# Mutations in a nanobody designed against a Cytophagales AAA domain-containing protein

The target is an AAA domain-containing protein from Cytophagales.

Target sequence: MYDEAQELPLVWNKLLDYVQTSMGKRPDVQGMLFLVGVQELGRGNQFFSKEEKQDLMHIAICKVLSFSGYYELEFVDQDGWPHWKNIKKLPFLNILSQETLLKMHIIEYFRQEVLGDDFEQEIGYYPNEL

Starting nanobody, numbered sequentially: QVQLVESGGALVQPGGSLRLSCAASGFTLRKVNVRWYRQAPGKEREWVAGMLRIAGLTSYEDSVKGRFTISRDDARNTVYLQMNSLKPEDTAVYYCNVMKSPDYWGQGTQVTVSS

Folding the sequences together gives this model.
């Protein structure tokens, strides 16, 4: 994971740039979680109801926090929706620290699940050139 | 070794339809963000549509929403822009772009919408 004070803001902004230049608008944290949720569901470009968008946000949060052991996939239902079980108590954090936790884990999702070994090159993050 | 080749530009009447193609070689289109841009004479190049690598999600500039559709054929390593209900203001050179460092660009294909 990137250093919270110095690296995280830079990497996060490069990741948002990566999405913005191809989506036409800059996403917030909720927008990034939506992208993760759609990828995890595997249903691509379709209309999602208000309830389905809430469910996508939930499965996205569970997936990204599973990298630190907070959630475990329990089963996938007949409609293809994953069901997660909380297996580790989430820390009590203020709002800023909760957002930081999510950003760190969203970054890790893109690194592991989307861009792979080319992550830093693909988003244009060059830590030795700051 | 890397190449993007646009095709399908033509002269069409207002209200007509046209499908642009962008064939890629030297890399896999499914693994990159793909974008369409256009440039009218005397104007800056503008973003028209994009397809994210994540989930294949598509986005469109407001003036083309509902009229233009981006799609991808992985077997042919080709991305398309289906343009319907064409208007004179859609007249431009259309460019395919792949997000890299630096970006890859095709040479463009001319679309002209005129009576």
């Amino acid at each position: 994971m990137y250093d919270e004070a110095q690296e995280l803001p830079l990497v996060w902004n490069k990741l948002l740039d990566y999405v913005q230049t191809s989506m036409g608008k800059r996403p917030d944290v909720q927008g990034m979680l939506f992208l993760v949720g759609v990828q995890e569901l595997g249903r691509g470009n379709q209309f999602f109801s208000k309830e389905e968008k809430q469910d996508l946000m939930h499965i996205a949060i569970c997936k990204v926090l599973s990298f630190s052991g907070y959630y475990e996939l329990e089963f996938v239902d007949q409609d293809g929706w994953p069901h997660w079980k909380n297996i580790k108590k989430l820390p009590f954090l203020n709002i800023l620290s909760q957002e930081t936790l999510l950003k760190m884990h969203i970054i890790e999702y893109f690194r592991q699940e989307v861009l792979g070994d080319d992550f830093e090159q693909e988003i244009g993050y060059y830590p030795n050139e700051l | 070794q890397v190449q993007l080749v646009e095709s399908g530009g033509a002269l069409v009447q207002p209200g007509g339809s046209l499908r642009l193609s962008c064939a890629a070689s030297g890399f896999t289109l499914r693994k990159v963000n793909v974008r369409w841009y256009r440039q009218a004479p005397g104007k800056e190049r503008e973003w028209v549509a994009g397809m994210l690598r994540i989930a294949g999600l598509t986005s469109y500039e407001d003036s083309v929403k509902g009229r233009f559709t981006i799609s991808r054929d992985d077997a042919r390593n080709t991305v398309y822009l289906q343009m319907n209900s064409l208007k004179p203001e859609d007249t431009a050179v259309y460019y395919c772009n792949v997000m890299k460092s630096p970006d890859y660009w095709g040479q463009g294909t001319q679309v002209t919408v005129s009576s």

All structures and binding changes described here are computed predictions, not experimental observations.

## 1. L57→Y

The CDR2 mutation L57→Y gives a predicted gain in affinity over the starting nanobody. Leucine lies against target L35, V38 and N45, whereas tyrosine keeps L35 and reaches F34. Binder I54 also picks up target V36, while binder G56 loses its backbone hydrogen bond to target N45. The larger side chain may suit the patch formed by target F34 and L35. This variant becomes the template, the best design so far, on which further mutations are made and judged.

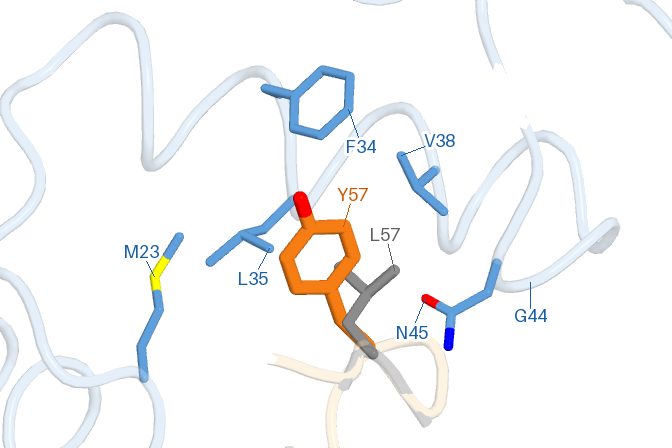
Binder L57→Y, with the old side chain in gray, the new one in orange, and target residues including F34, L35, V38 and N45 in blue. The close-ups each come from a single predicted structure, whose polar contacts are dashed; the text goes by what most predictions agree on, which may be fewer bonds.

## 2. M99→K and S101→G

With M99→K and S101→G together in CDR3, predicted affinity rises. Binder M99 rests on target Y18, while lysine only grazes target E122. Position 101 stays peripheral, brushing target Q121 and Y126 as serine, and Q121 and E122 as glycine. Binder R35 gains packing against target T21 and a hydrogen bond to S22, but loses its bond to the T21 backbone. This comparison cannot divide the credit between the mutations, and both enter the template.

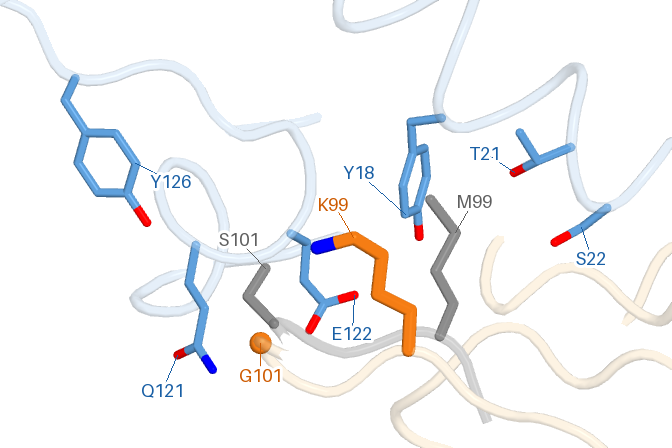
Binder M99→K and S101→G, with target Y18, T21, S22, Q121, E122 and Y126.

## 3. G50→T and Y57→Q

Combining G50→T and Y57→Q in CDR2 causes a large predicted loss. In the template, G50 lightly touches target S22, and Y57 sits against target F34 and L35. The variant cannot be placed reliably on the target, so its contacts are unknown. Threonine may crowd the space at position 50, glutamine may be a poor match for the hydrophobic patch, or both. Neither is kept.

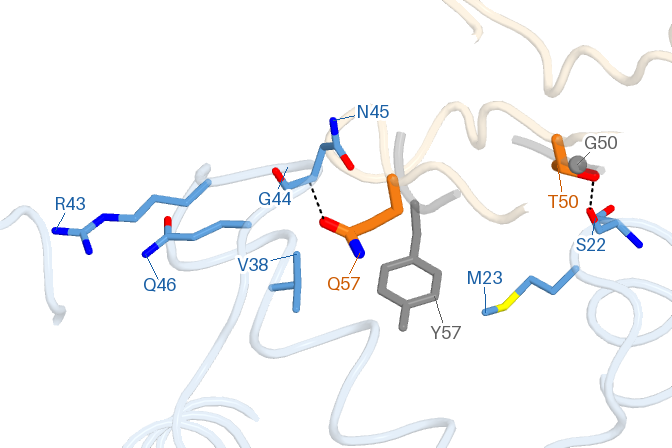
Binder G50→T and Y57→Q, with target residues including S22, M23, V38 and N45.

## 4. Y57→L

The reversion Y57→L lowers predicted affinity. Leucine contacts target L35, V38, G44 and N45 but gives up F34. Binder G56 recovers its backbone hydrogen bond to target N45, and binder I54 loses target V36. This mirrors the first variant and suggests that the contacts around N45 do not make up for what tyrosine provides. The template retains Y57.

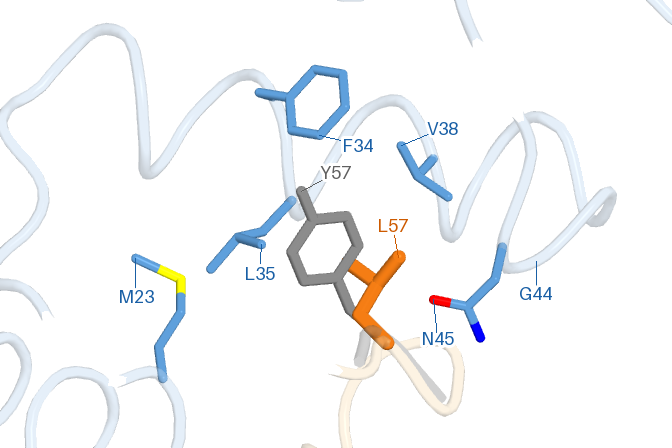
Binder Y57→L, with target M23, F34, L35, V38, G44 and N45.

## 5. G101→S

Predicted affinity falls with the reversion G101→S. Glycine skims target Q121 and E122, and serine only Q121. Binder R35 meanwhile trades a hydrogen bond to target S22 for one to the T21 backbone. Because binder K99 is unchanged, this variant isolates a benefit of G101, which stays. Such faint contacts do not explain the benefit, although glycine may permit a more favorable CDR3 conformation.

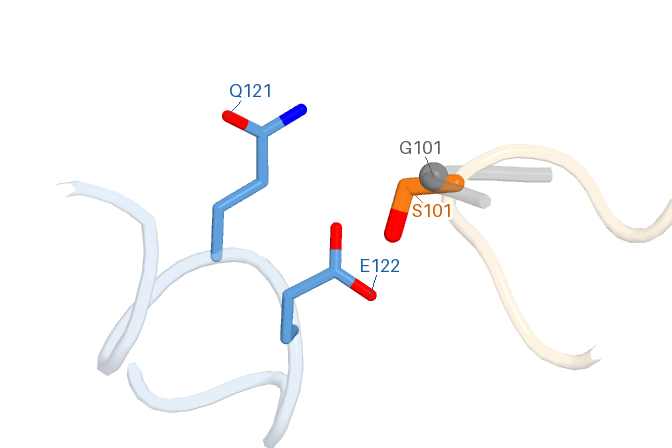
Binder G101→S, with target Q121 and E122.

## 6. R53→K and I54→M

The CDR2 pair R53→K and I54→M produces a large predicted loss. Binder R53 hydrogen-bonds to the backbone of target V114, lies along V114 and L115, and forms a salt bridge with D118. Lysine keeps only the hydrogen bond, despite carrying the same charge. Methionine preserves isoleucine's contacts with target L35, Q39, F110 and V114, but not V36.

Elsewhere, binder N33 loses its bond to the target Y18 backbone, binder L52 leaves target V19 and S22, and binder S59 gains a bond to the target M23 backbone. Losing arginine's salt bridge and packing is a plausible cause, but neither mutation is tested alone. The template is unchanged.

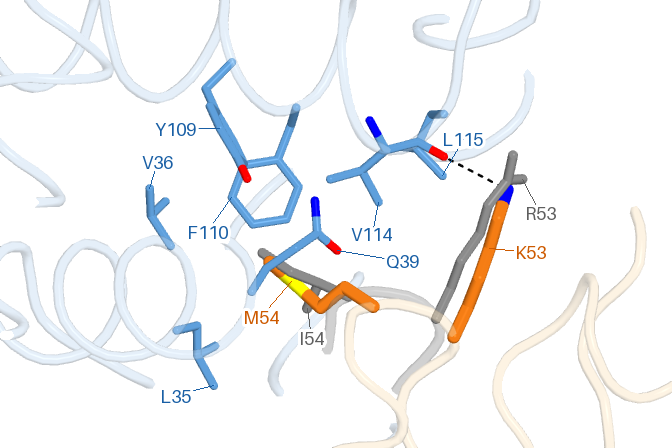
Binder R53→K and I54→M, with target residues including L35, V36, Q39, F110, V114 and L115.

## 7. T58→Q

T58→Q in CDR2 leaves predicted affinity about the same. Threonine hydrogen-bonds to target N45, while glutamine packs against that residue and bonds to it through its own backbone. The two polar residues appear to engage N45 comparably well, and T58 remains in the template.

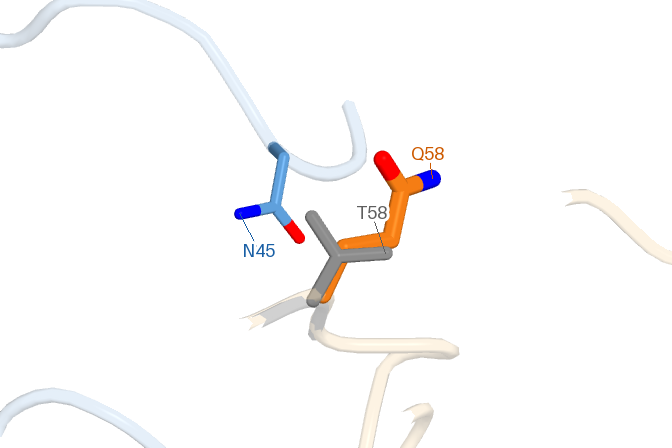
Binder T58→Q, with target N45.

## 8. K99→R

The CDR3 mutation K99→R makes no appreciable difference to predicted affinity. Both basic side chains make only glancing contact with target E122, consistent with a position at the rim of the interface. Binder R35 loses a hydrogen bond to target S22, which suggests that this bond alone is not decisive. K99 is retained.

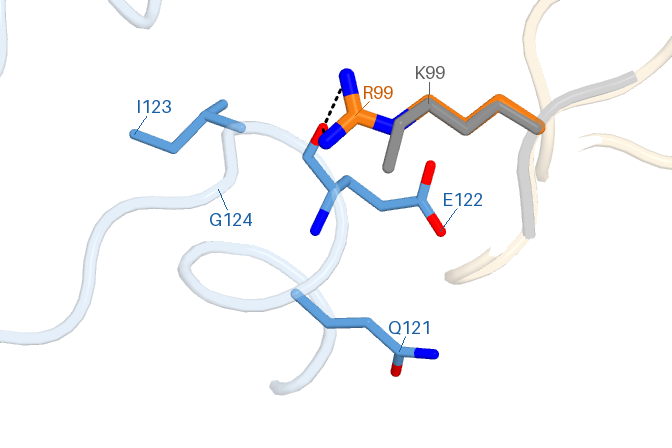
Binder K99→R, with target Q121, E122, I123 and G124.

## 9. R35→K and I54→L

With R35→K in CDR1 and I54→L in CDR2, predicted affinity holds roughly steady. Binder R35 hydrogen-bonds to and packs against target T21 and S22, whereas lysine only rests on S22. Leucine keeps target V114 but loses L35, V36, Q39 and F110. Binder N33 also loses its packing and backbone bond with target Y18, and binder L52 loses target V19.

In exchange, binder W47 bonds to the target S22 backbone, the backbone of binder R53 bonds to target Q39, and binder A55 meets target G42. These new contacts may offset the losses in a shifted pose. Neither mutation is carried forward.

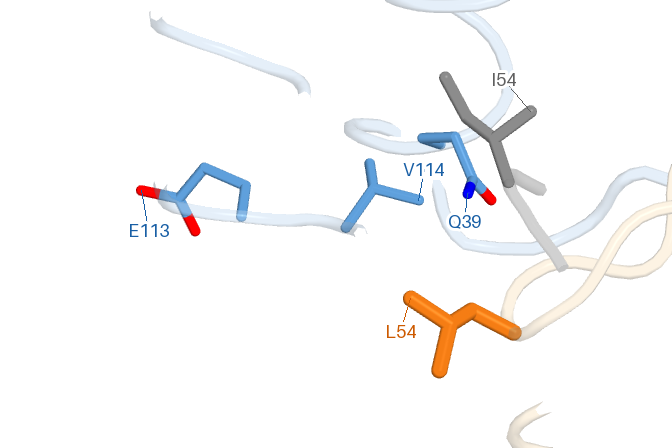
Binder I54→L, with the template laid onto the variant's pose beside target Q39, E113 and V114.

## 10. N33→S and I54→R

Predicted affinity falls sharply when N33→S in CDR1 accompanies I54→R. In the template, N33 hydrogen-bonds to the backbone and side chain of target Y18 and packs against Y18 and S22, while I54 occupies a largely hydrophobic site. No dependable pose emerges for the variant. Serine may be too short to replace asparagine, and arginine's charge may be unwelcome near target L35, F110 and V114, but the effects cannot be separated. Both mutations are discarded.

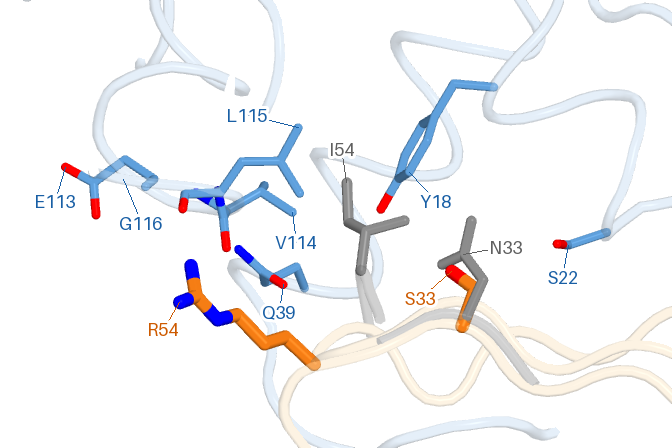
Binder N33→S and I54→R, with the variant laid onto the template's pose near target residues including Y18, S22, Q39 and V114.

## 11. A55→G and G101→K

Pairing A55→G in CDR2 with G101→K results in a predicted loss. Glycine at 55 preserves the backbone hydrogen bond to target Q39 but lacks the methyl group that touches V38 and Q39. Lysine at 101 finds no lasting contact, even with nearby target E122. Binder R35 swaps a bond to target S22 for one to the T21 backbone, binder S59 bonds to the target M23 backbone, and binder L52 loses target V19. Replacing G101 is also costly in variant 5, so the missing methyl need not be responsible. The template stands.

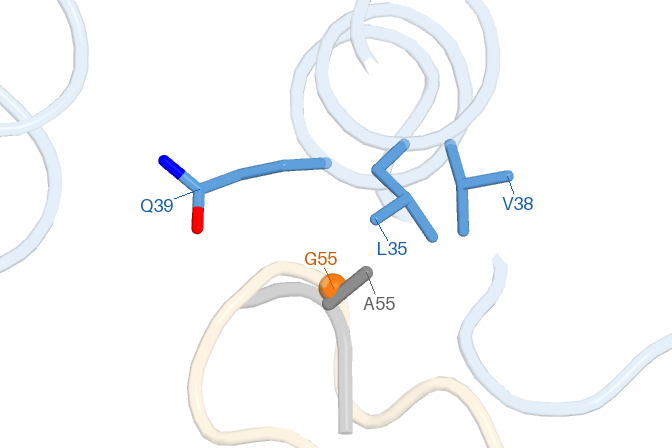
Binder A55→G, with target L35, V38 and Q39.

## 12. G56→W

G56→W in CDR2 is essentially neutral for predicted affinity. Glycine and tryptophan each only brush target N45. The large ring presumably points away from the target, where it neither clashes nor adds useful packing. The template keeps G56.

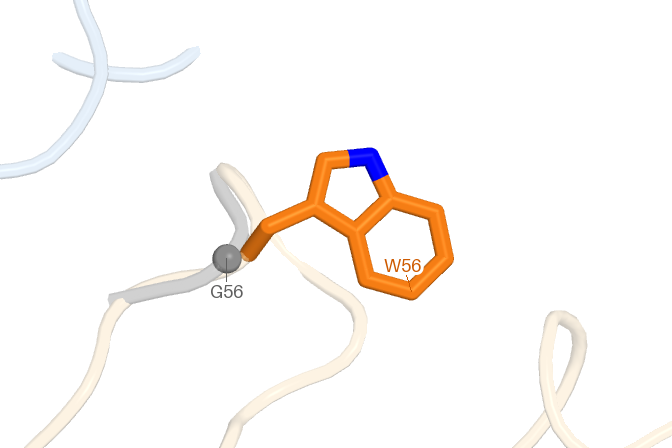
Binder G56→W, with no target residue close enough to be drawn.

## 13. N33→L and K100→R

Together, N33→L and the CDR3 mutation K100→R bring a large predicted loss. Binder N33 forms hydrogen bonds with target Y18, whereas K100 scarcely reaches target Q121 and E122. The variant's placement is too uncertain to assign new contacts. Leucine is close to asparagine in size, but its side chain cannot hydrogen-bond. As in variant 10, this casts suspicion on position 33 without isolating it. Neither mutation is adopted.

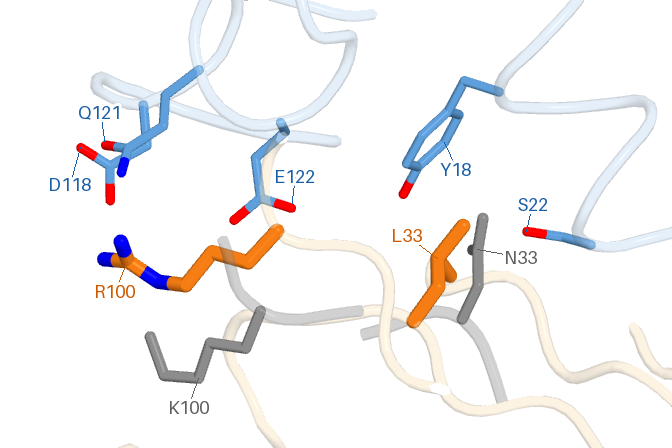
Binder N33→L and K100→R, with target Y18, S22, D118, Q121 and E122.

## 14. R35→H

R35→H on its own makes predicted affinity fall steeply. Histidine still hydrogen-bonds to and packs against target S22, and it bonds to the T21 backbone in place of arginine's side-chain bond and packing with T21. These modest differences do not account for so large a loss. Since lysine is tolerated in variant 9, albeit alongside another mutation, length or positive charge may matter here. R35 stays.

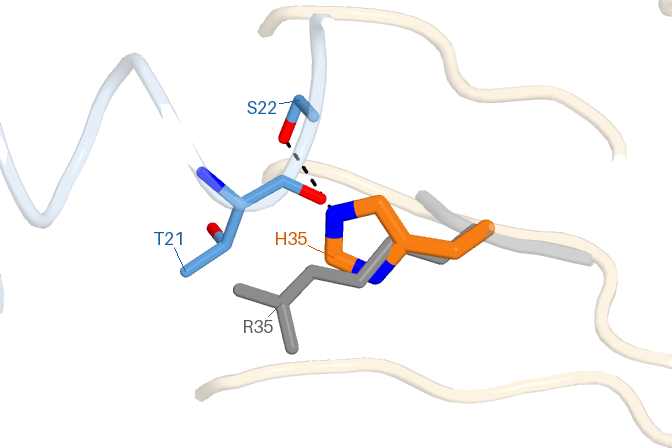
Binder R35→H, with target T21 and S22.

## 15. Y57→F

The mutation Y57→F leads to a predicted loss. Phenylalanine retains target F34 and L35 and adds M23 and N45, so an aromatic ring alone does not reproduce tyrosine's advantage. The hydroxyl seems to matter, perhaps through solvation or ring orientation, but it has no modelled hydrogen bond to the target and the contacts leave the result unexplained. Y57 is kept.

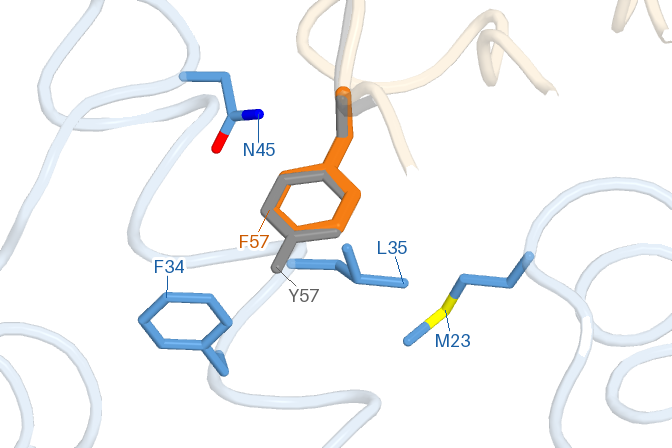
Binder Y57→F, with target M23, F34, L35 and N45.

## Final design and target preferences

The best design is variant 2, which carries L57→Y, M99→K and S101→G. It shows a large predicted gain over the starting nanobody, and its interface is modelled with moderate confidence.

Final sequence: QVQLVESGGALVQPGGSLRLSCAASGFTLRKVNVRWYRQAPGKEREWVAGMLRIAGYTSYEDSVKGRFTISRDDARNTVYLQMNSLKPEDTAVYYCNVKKGPDYWGQGTQVTVSS

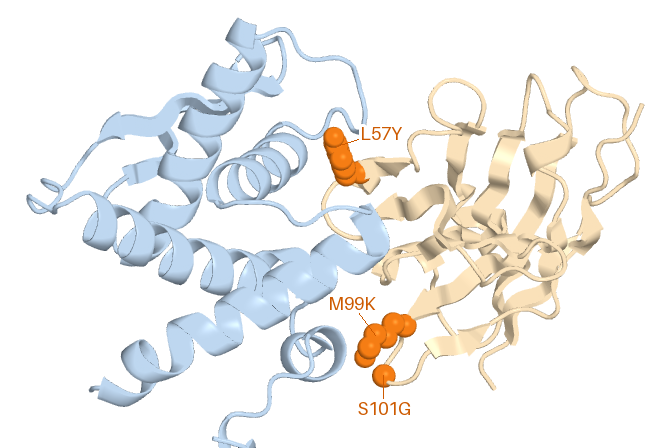
The final complex, with the target in pale blue, the binder in pale orange, and side chains that differ from the start as orange spheres.

The predictions favor a binder whose CDR2 covers the hydrophobic faces of the target helices. Binder L52, I54 and A55 supply nonpolar packing around target V19, L35, V38 and F110, and binder R53 reaches target D118 at the edge. Beside target F34 and L35, tyrosine at 57 is preferred to leucine or phenylalanine. In CDR1, the favored residues are a hydrogen-bonding asparagine at 33, facing target Y18, and a long basic side chain at 35, facing target T21 and S22. Glycine is preferred at binder position 101, while positions 56, 58 and 99 tolerate tryptophan, glutamine and arginine, respectively, without benefit.

Single mutations argue against histidine at binder position 35, serine at 101, and leucine or phenylalanine at 57. Paired mutations suggest, less directly, that a binder should avoid replacing N33 or R53, putting a charge at 54, enlarging G50 or trimming A55.